# A nanobody on the helices of a metal-dependent regulator

The binder covers a mostly helical surface of a metal-dependent transcriptional regulator from Tissierellia bacterium. Hydrophobic patches lie among charged and polar side chains, with the target's C-terminal tail at one edge.

Target: MKLYESAEDYLETILMLSEELEQVRSVDVANKMSFSKASVSVAMKKLREQNLVEFDSDGGIHLLPKGREIAERVYQKHMAIARFLRQIGVDPVTATQEACKIEHDISEDTFLKLIAHSQAIEEMKNS

Starting nanobody: EVQLQESGGGLVQAGGSLRLSCAASGRPFSKLGAGWFRQAPGKEREFVAEIFRFGSIAYYADSVKGRFTISRDNAKNTVYLQMNSLKPEDTAVYYCAAVEDGSDSWDYWGQGTQVTVSS

Folding the sequences together gives this model.
């Protein structure tokens, strides 16, 4: 299954919101991502058709197993890149924002090299 | 304050297995990233494994890939390192570590547990 970049962002956003809210709804996603209700509605329909999310009778959004796997992977990339940026001196707010942009635009090979470098930095700090 | 306590270390023959546990107090592990590091005598501390706070997905050092598995059980507030196919080179003190979202380095460290792998 191949996904567009924005689909991964929606899945990650649902995962993060589920940690903060007892029930995640389309309006919560729209507010979090600053997208229109119409755009979110189209995206949710596509995610349902791909069996990545489901809606309960109250309109709550739930990640299905494959959707959760994708969301967790994207979240891990986002956090790993943000940590690397902070390690090289980028302020925390900028690091978080730019990590999201970076993760969409780099190859997997480049990402793995960032991880290896971040781990090497941490190994040197804890002497 | 977050406090981490490792357990499960010991002496094991090469090819054997051990499971390390790391229990947290003061803050739920569900709110923290978790990892394992190790330090052999005379060597620098090295990364072993990391699992993010949401994660069933982990990153591993190349030297342990396929042999070690990091996991978490948030109901028990515990993180595990399953170590299989152990080698003498795995002999080290193993440290549990935890990190807050947004931190640039690991915030909390356990006191370590010794793993010794005999030939």
């Amino acid at each position: 299954m191949k996904l567009y970049e924005s689909a991964e962002d929606y899945l990650e956003t649902i995962l993060m919101l589920s940690e903060e809210l007892e029930q995640v709804r389309s309006v919560d996603v729209a507010n979090k991502m600053s997208f229109s209700k119409a755009s979110v509605s189209v995206a949710m329909k596509k995610l349902r058709e791909q069996n990545l999310v489901e809606f309960d009778s109250d309109g709550g959004i739930h990640l299905l197993p494959k959707g959760r796997e994708i969301a967790e992977r994207v979240y891990q990339k986002h956090m790993a890149i943000a940590r690397f940026l902070r390690q090289i001196g980028v302020d925390p707010v900028t690091a978080t924002q730019e990590a999201c942009k970076i993760e969409h635009d780099i190859s997997e090979d480049t990402f793995l090299k960032l991880i290896a470098h971040s781990q090497a930095i941490e190994e040197m700090k804890n002497s | 304050e977050v406090q981490l306590q490792e357990s499960g270390g010991g002496l094991v023959q090469a090819g054997g297995s051990l499971r390390l546990s790391c229990a947290a107090s003061g803050r739920p592990f569900s709110k923290l990233g978790a990892g394992w590091f190790r330090q052999a005598p005379g060597k620098e501390r090295e990364f072993v494994a990391e699992i993010f706070r949401f994660g069933s997905i982990a990153y591993y050092a190349d030297s342990v890939k396929g042999r070690f598995t990091i996991s978490r059980d948030n109901a028990k507030n515990t993180v595990y390192l399953q170590m299989n196919s152990l080698k003498p080179e795995d002999t080290a003190v193993y440290y549990c570590a935890a990190v807050e979202d947004g931190s640039d380095s690991w915030d909390y460290w356990g006191q370590g547990t010794q793993v010794t792998v005999s030939s």

The structures and binding effects here are computed predictions, with no experimental measurements behind them. Numbering is sequential along each chain. Every step changes binder residues in the baseline, the best design so far.

## Around target R83 and Y75

Step 1 makes E50→Y/S103→D, in CDR2 and CDR3, and predicted affinity decreases. Binder E50 forms a salt bridge with target R83, which tyrosine cannot replace, while S103 has a backbone hydrogen bond with target R86. The lost charge may matter, but the variant cannot be placed reliably, so its contacts are unknown.

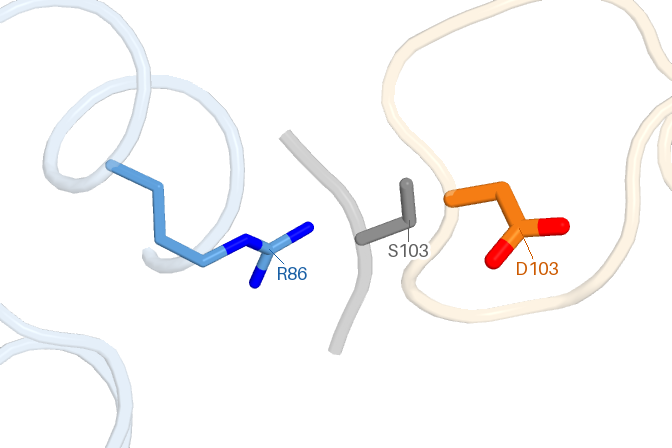
S103→D near target R86, with the old side chain gray, the new one orange and target residues blue. Here and below, any dashes link polar atoms that lie close in one sampled model; the description keeps to bonds found in a majority of the models.

Step 2, V99→Q/D101→K in CDR3, is expected to hurt. Binder V99 only grazes target R83, but D101 hydrogen-bonds to target Y75 and rests against M79. Lysine reverses the charge and cannot accept that bond, a plausible cost, although the new arrangement is uncertain.

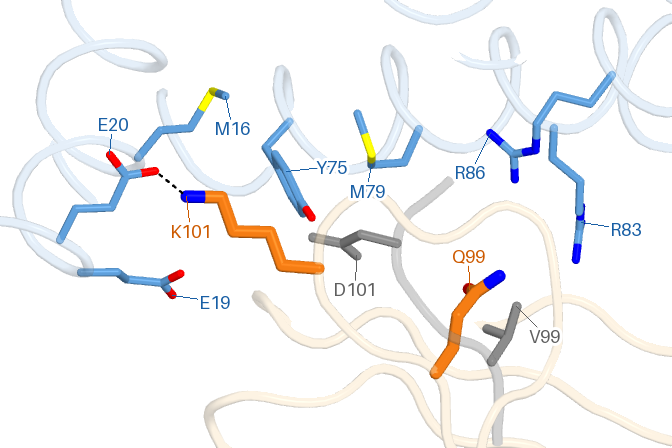
V99→Q/D101→K with target Y75, M79 and R83.

## CDR2 beside target E72 and Q76

With S56→P/S105→A in step 3, predicted affinity is lower. Proline removes the hydroxyl of binder S56, which hydrogen-bonds to target E72, and may strain the loop. In CDR3, S105 merely brushes target E122 and K125. No dependable structure emerges to test this reading.

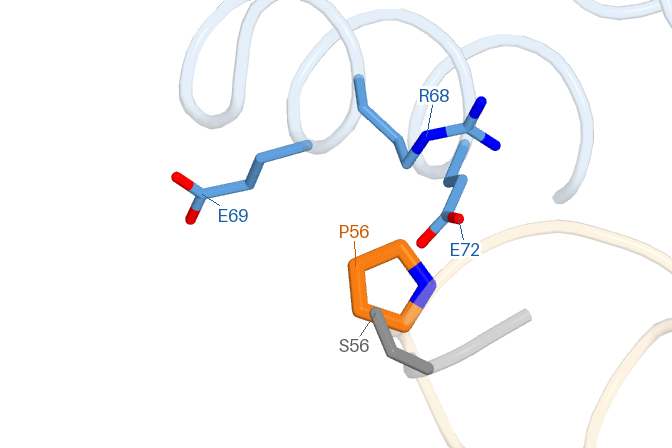
S56→P laid onto the earlier pose, near target R68, E69 and E72.

Step 4 introduces R53→K/G55→K, and the nanobody is less likely to bind, by the model. Binder R53 makes only faint contact with target E19 and Y75, as G55 does with target Q76. These contacts do not explain the result, and the variant's position is unresolved.

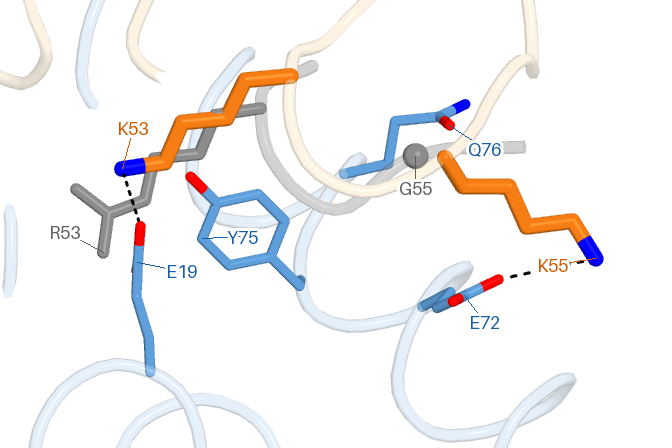
R53→K/G55→K beside target E19, E72, Y75 and Q76.

## CDR3 between target R86 and E122

Step 5 makes S103→A/W106→F, and predicted affinity increases greatly, giving a new baseline. Binder A103 gives up serine's backbone bond with target R86 and only skims R83 and R86. Binder F106 keeps tryptophan's packing and backbone bond with target E122. Elsewhere, binder G55 gains a backbone bond to target Q76, and D101 settles against target Y75. Smaller side chains may let the loops seat better, but neither change can be credited alone.

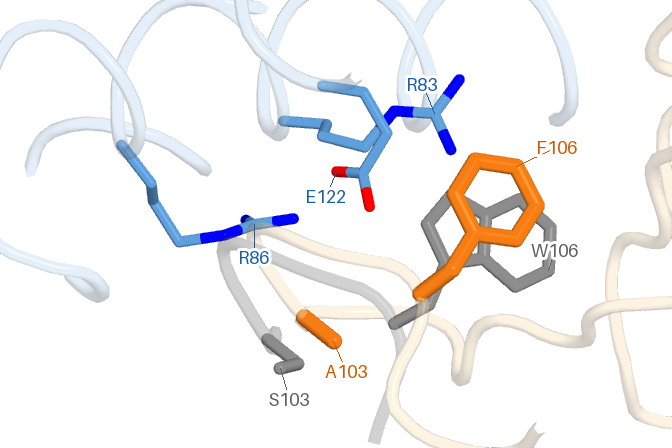
S103→A/W106→F with target R83, R86 and E122.

After G55→N/A103→T in step 6, predicted affinity is far lower. The model offers no trustworthy placement. Glycine may permit the shape needed for its backbone bond to target Q76, while branched threonine may crowd the spot where alanine lightly meets target R86.

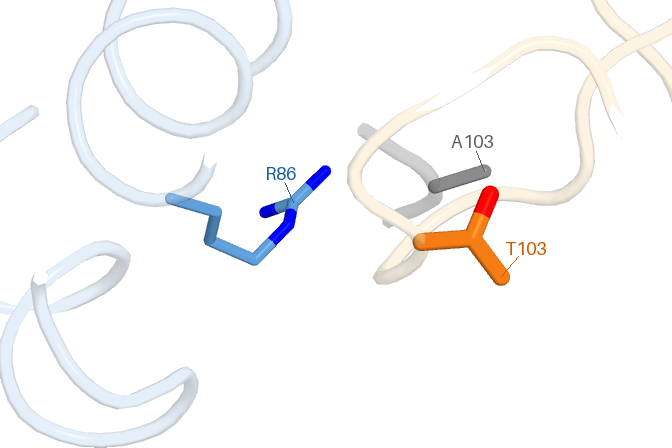
A103→T next to target R86.

Step 7, D101→F/S105→N, is expected to hurt badly. Phenylalanine cannot reproduce aspartate's hydrogen bond to target Y75, and asparagine enlarges a serine now lying against target K125. Either could disturb CDR3, though the resulting geometry is unclear.

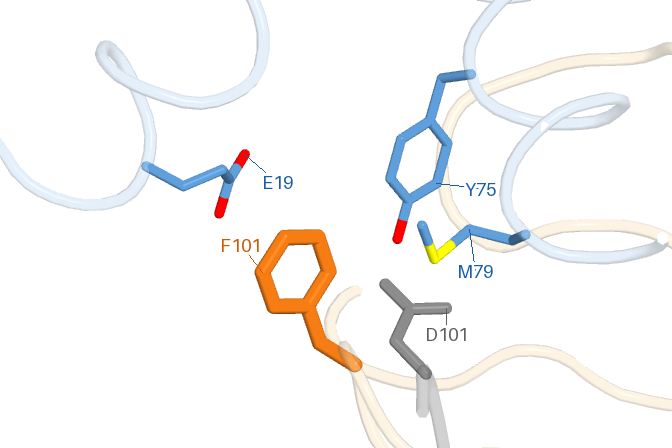
D101→F near target E19, Y75 and M79.

## CDR2 between target Q76 and F111

In step 8, S56→T/I57→L makes the nanobody more likely to bind, by the model, and both changes are kept. Binder T56 preserves the hydrogen bond that serine now makes to target Q76. Binder L57 retains isoleucine's packing there and also reaches target F111. Leucine branches farther from the backbone, which may suit that hydrophobic neighbour.

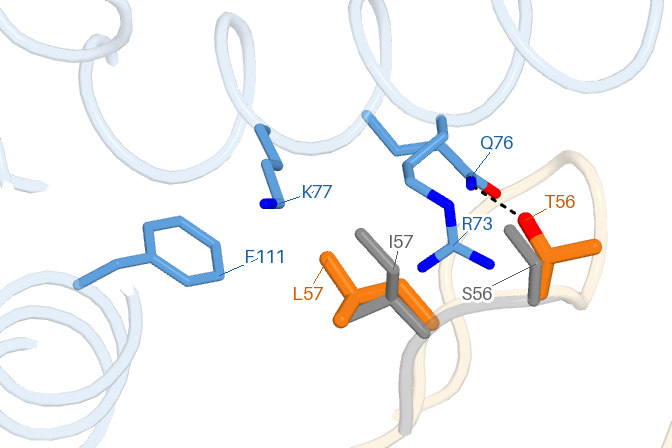
S56→T/I57→L with target Q76, K77 and F111.

Step 9 tries F52→D/L57→M, and predicted affinity decreases sharply. Binder F52 lies against target Q76 and A80, and L57 against target Q76 and F111. Replacing a packed ring with a carboxylate probably costs both surface contact and hydration, but the new contacts cannot be established.

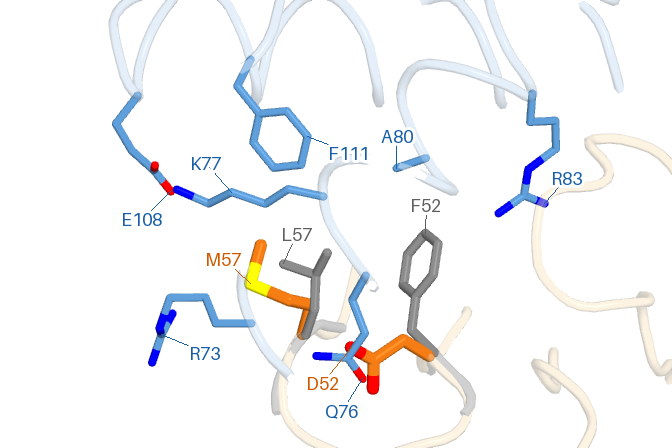
F52→D/L57→M laid onto the earlier pose, near target Q76, A80 and F111.

## CDR3 along target R86 and K125

For A103→D/S105→G, step 10, predicted affinity is much lower. An acid near target R83 and R86 looks attractive, yet neither variant carrying binder D103 docks convincingly. Glycine also removes the side chain resting against target K125 and may loosen the loop.

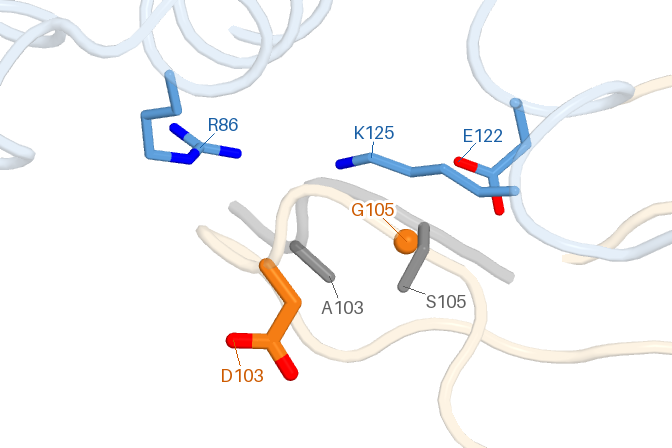
A103→D/S105→G with target R86, E122 and K125.

Step 11 uses A103→Y/S105→W, leaving the nanobody far less likely to bind, by the model. Large rings replace small side chains beside target R86 and K125. Crowding is a reasonable inference, with no reliable complex to confirm it.

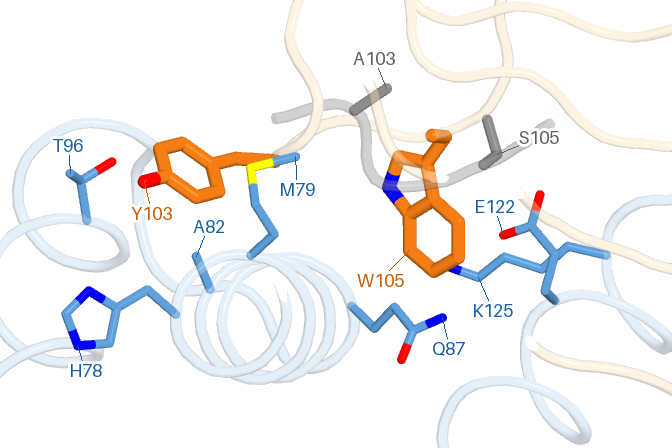
A103→Y/S105→W with target M79, Q87, E122 and K125.

R53→E/G102→L, in step 12, is expected to hurt severely. Binder R53 now forms a salt bridge with target E19, so glutamate would bring like charges together. Leucine adds bulk where binder G102 approaches target R86 for a backbone bond. Both explanations are tentative because the binding mode is undetermined.

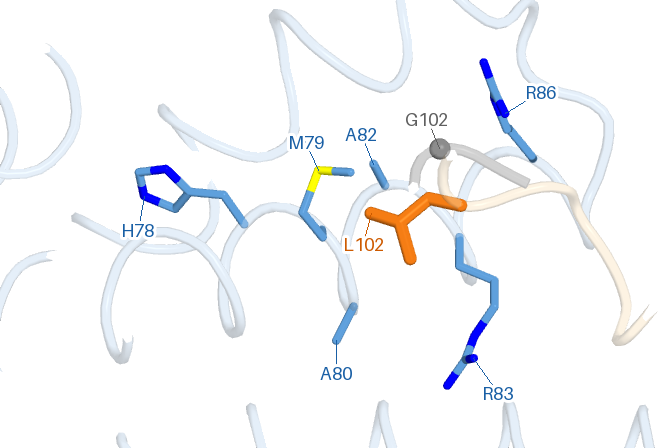
G102→L among target M79, A82, R83 and R86.

Step 13 makes D104→S/F106→Y; predicted affinity is higher, and this becomes the baseline. Binder S104 keeps its packing with target R86 and Q87 and its backbone bond to Q87, but loses one to target K125. Binder Y106 retains the contacts with target E122 and adds a hydrogen bond to Q119. Framework R45 also gains a salt bridge to target E122. The added polar contacts may outweigh the lost one.

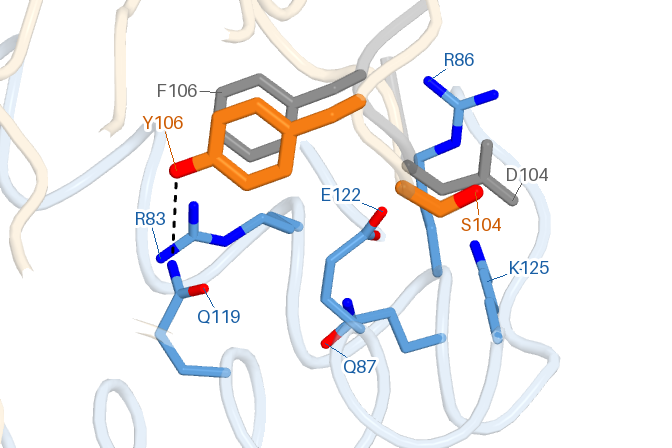
D104→S/F106→Y with target R86, Q87, Q119 and E122.

With D101→P/S105→P in step 14, predicted affinity decreases steeply. Binder D101 and S105 hydrogen-bond to target Y75 and K125, respectively. Proline side chains can do neither and may distort CDR3, though the model finds no convincing fit to inspect.

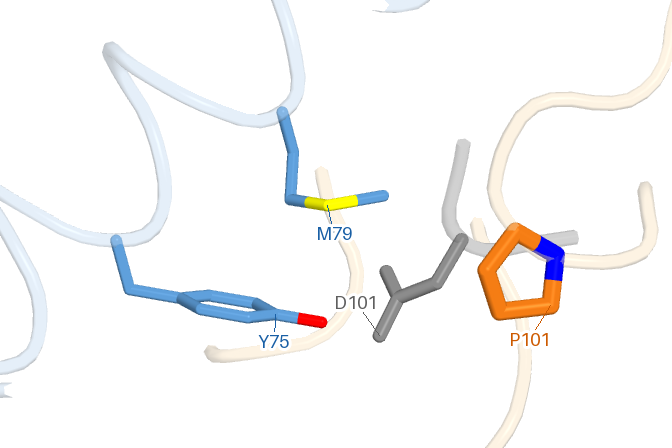
D101→P beside target Y75 and M79.

## CDR2 and CDR3 across the target helices

Step 15, L57→Y/S105→V, is expected to hurt greatly. Binder Y57 keeps leucine's partners and adds target R73, E108 and L112, hydrogen-bonding to E108. However, binder V105 loses serine's hold on target K125, and framework F37 and R45 lose their contacts with target E122. The gains around CDR2 apparently fail to repay these losses.

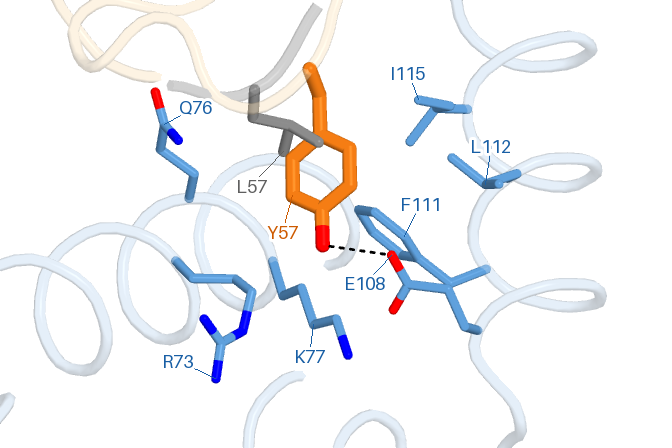
L57→Y among target R73, Q76, E108 and F111.

Step 16 brings R53→Q/Y59→F, and predicted affinity is far lower. Neutral Q53 loses arginine's salt bridge to target E19, while binder residue 59 shifts from target I115 and A116 to F111, L112 and I115. The binder also loses the bridge from R45 to target E122, the bond from E50 to target Q119, and L57's contact with target F111. A backbone bond gained between A103 and target R86 seems insufficient compensation.

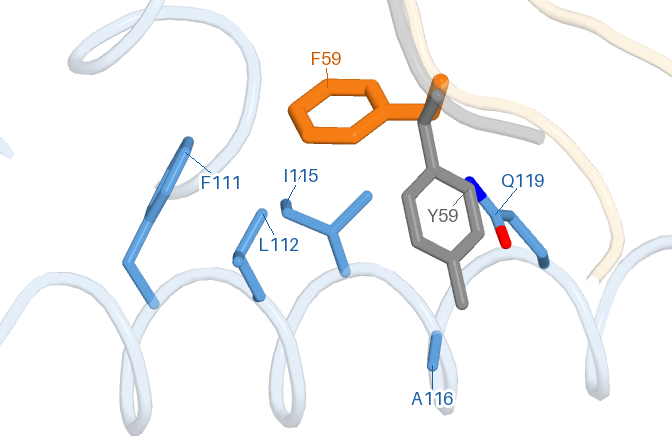
Y59→F with target F111, L112, I115 and A116.

After Y59→R/A103→K in step 17, the nanobody is much less likely to bind, by the model. Arginine would put charge against hydrophobic target I115 and A116, where tyrosine sits, and lysine would approach positive target R83 and R86. Both mismatches are inferred from the baseline, since the variant's placement is doubtful.

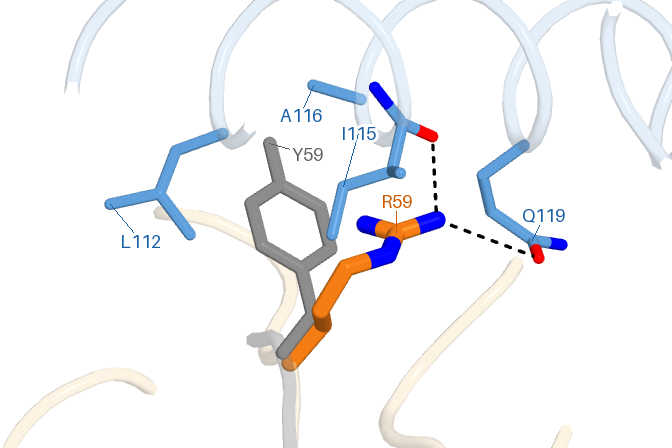
Y59→R near target L112, I115, A116 and Q119.

Step 18 makes T56→S/A103→S, and predicted affinity decreases greatly. Binder S56 loses threonine's bond to target Q76 and scarcely reaches E72. Binder S103 regains its backbone bond with target R86, but S104 loses its packing with target Q87. This supports keeping T56 and A103 together without separating their contributions.

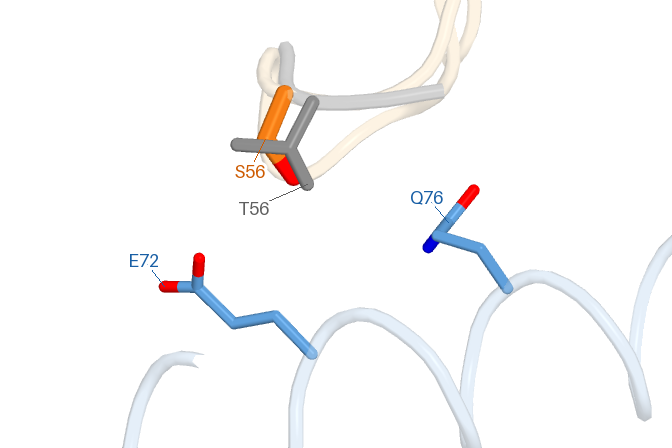
T56→S beside target E72 and Q76.

## The whole interface

The best design comes from step 13 and carries S56→T/I57→L/S103→A/D104→S/W106→Y. Its predicted affinity is far higher than the starting nanobody's, and its interface is modelled with confidence.

Final nanobody: EVQLQESGGGLVQAGGSLRLSCAASGRPFSKLGAGWFRQAPGKEREFVAEIFRFGTLAYYADSVKGRFTISRDNAKNTVYLQMNSLKPEDTAVYYCAAVEDGASSYDYWGQGTQVTVSS

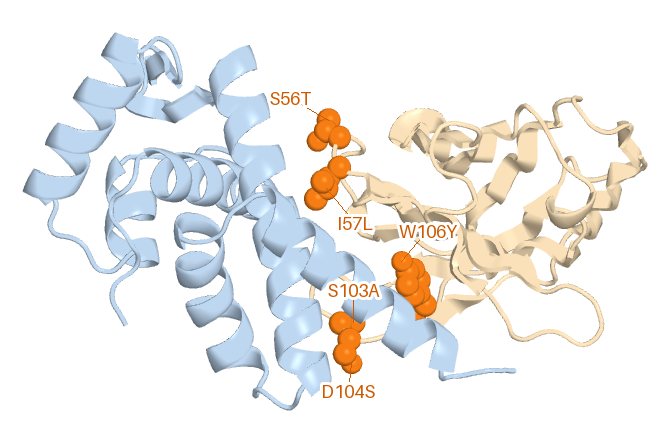
The final complex, with the target pale blue, the binder pale orange and changed side chains as orange spheres.

In the binder's CDR2, the predictions favor aromatic F52, F54 and Y59 against the target helices, with leucine at 57 reaching target F111. They favor G55 and T56 bonding to target Q76, and complementary charges: binder K31 and R53 for target E19, E50 for target R83, and R45 for target E122. Framework F37 and F47 add packing around target E122 and E123.

In CDR3, they favor aspartate at 101 for target Y75, a compact G102, A103, S104 and S105 stretch, and tyrosine at 106 linking target Q119 and E122. Because changes come in pairs, individual preferences remain inferences. The predictions argue against charge reversals, prolines in these loops, charged replacements for packed rings, and bulky side chains at binder positions 102, 103 and 105.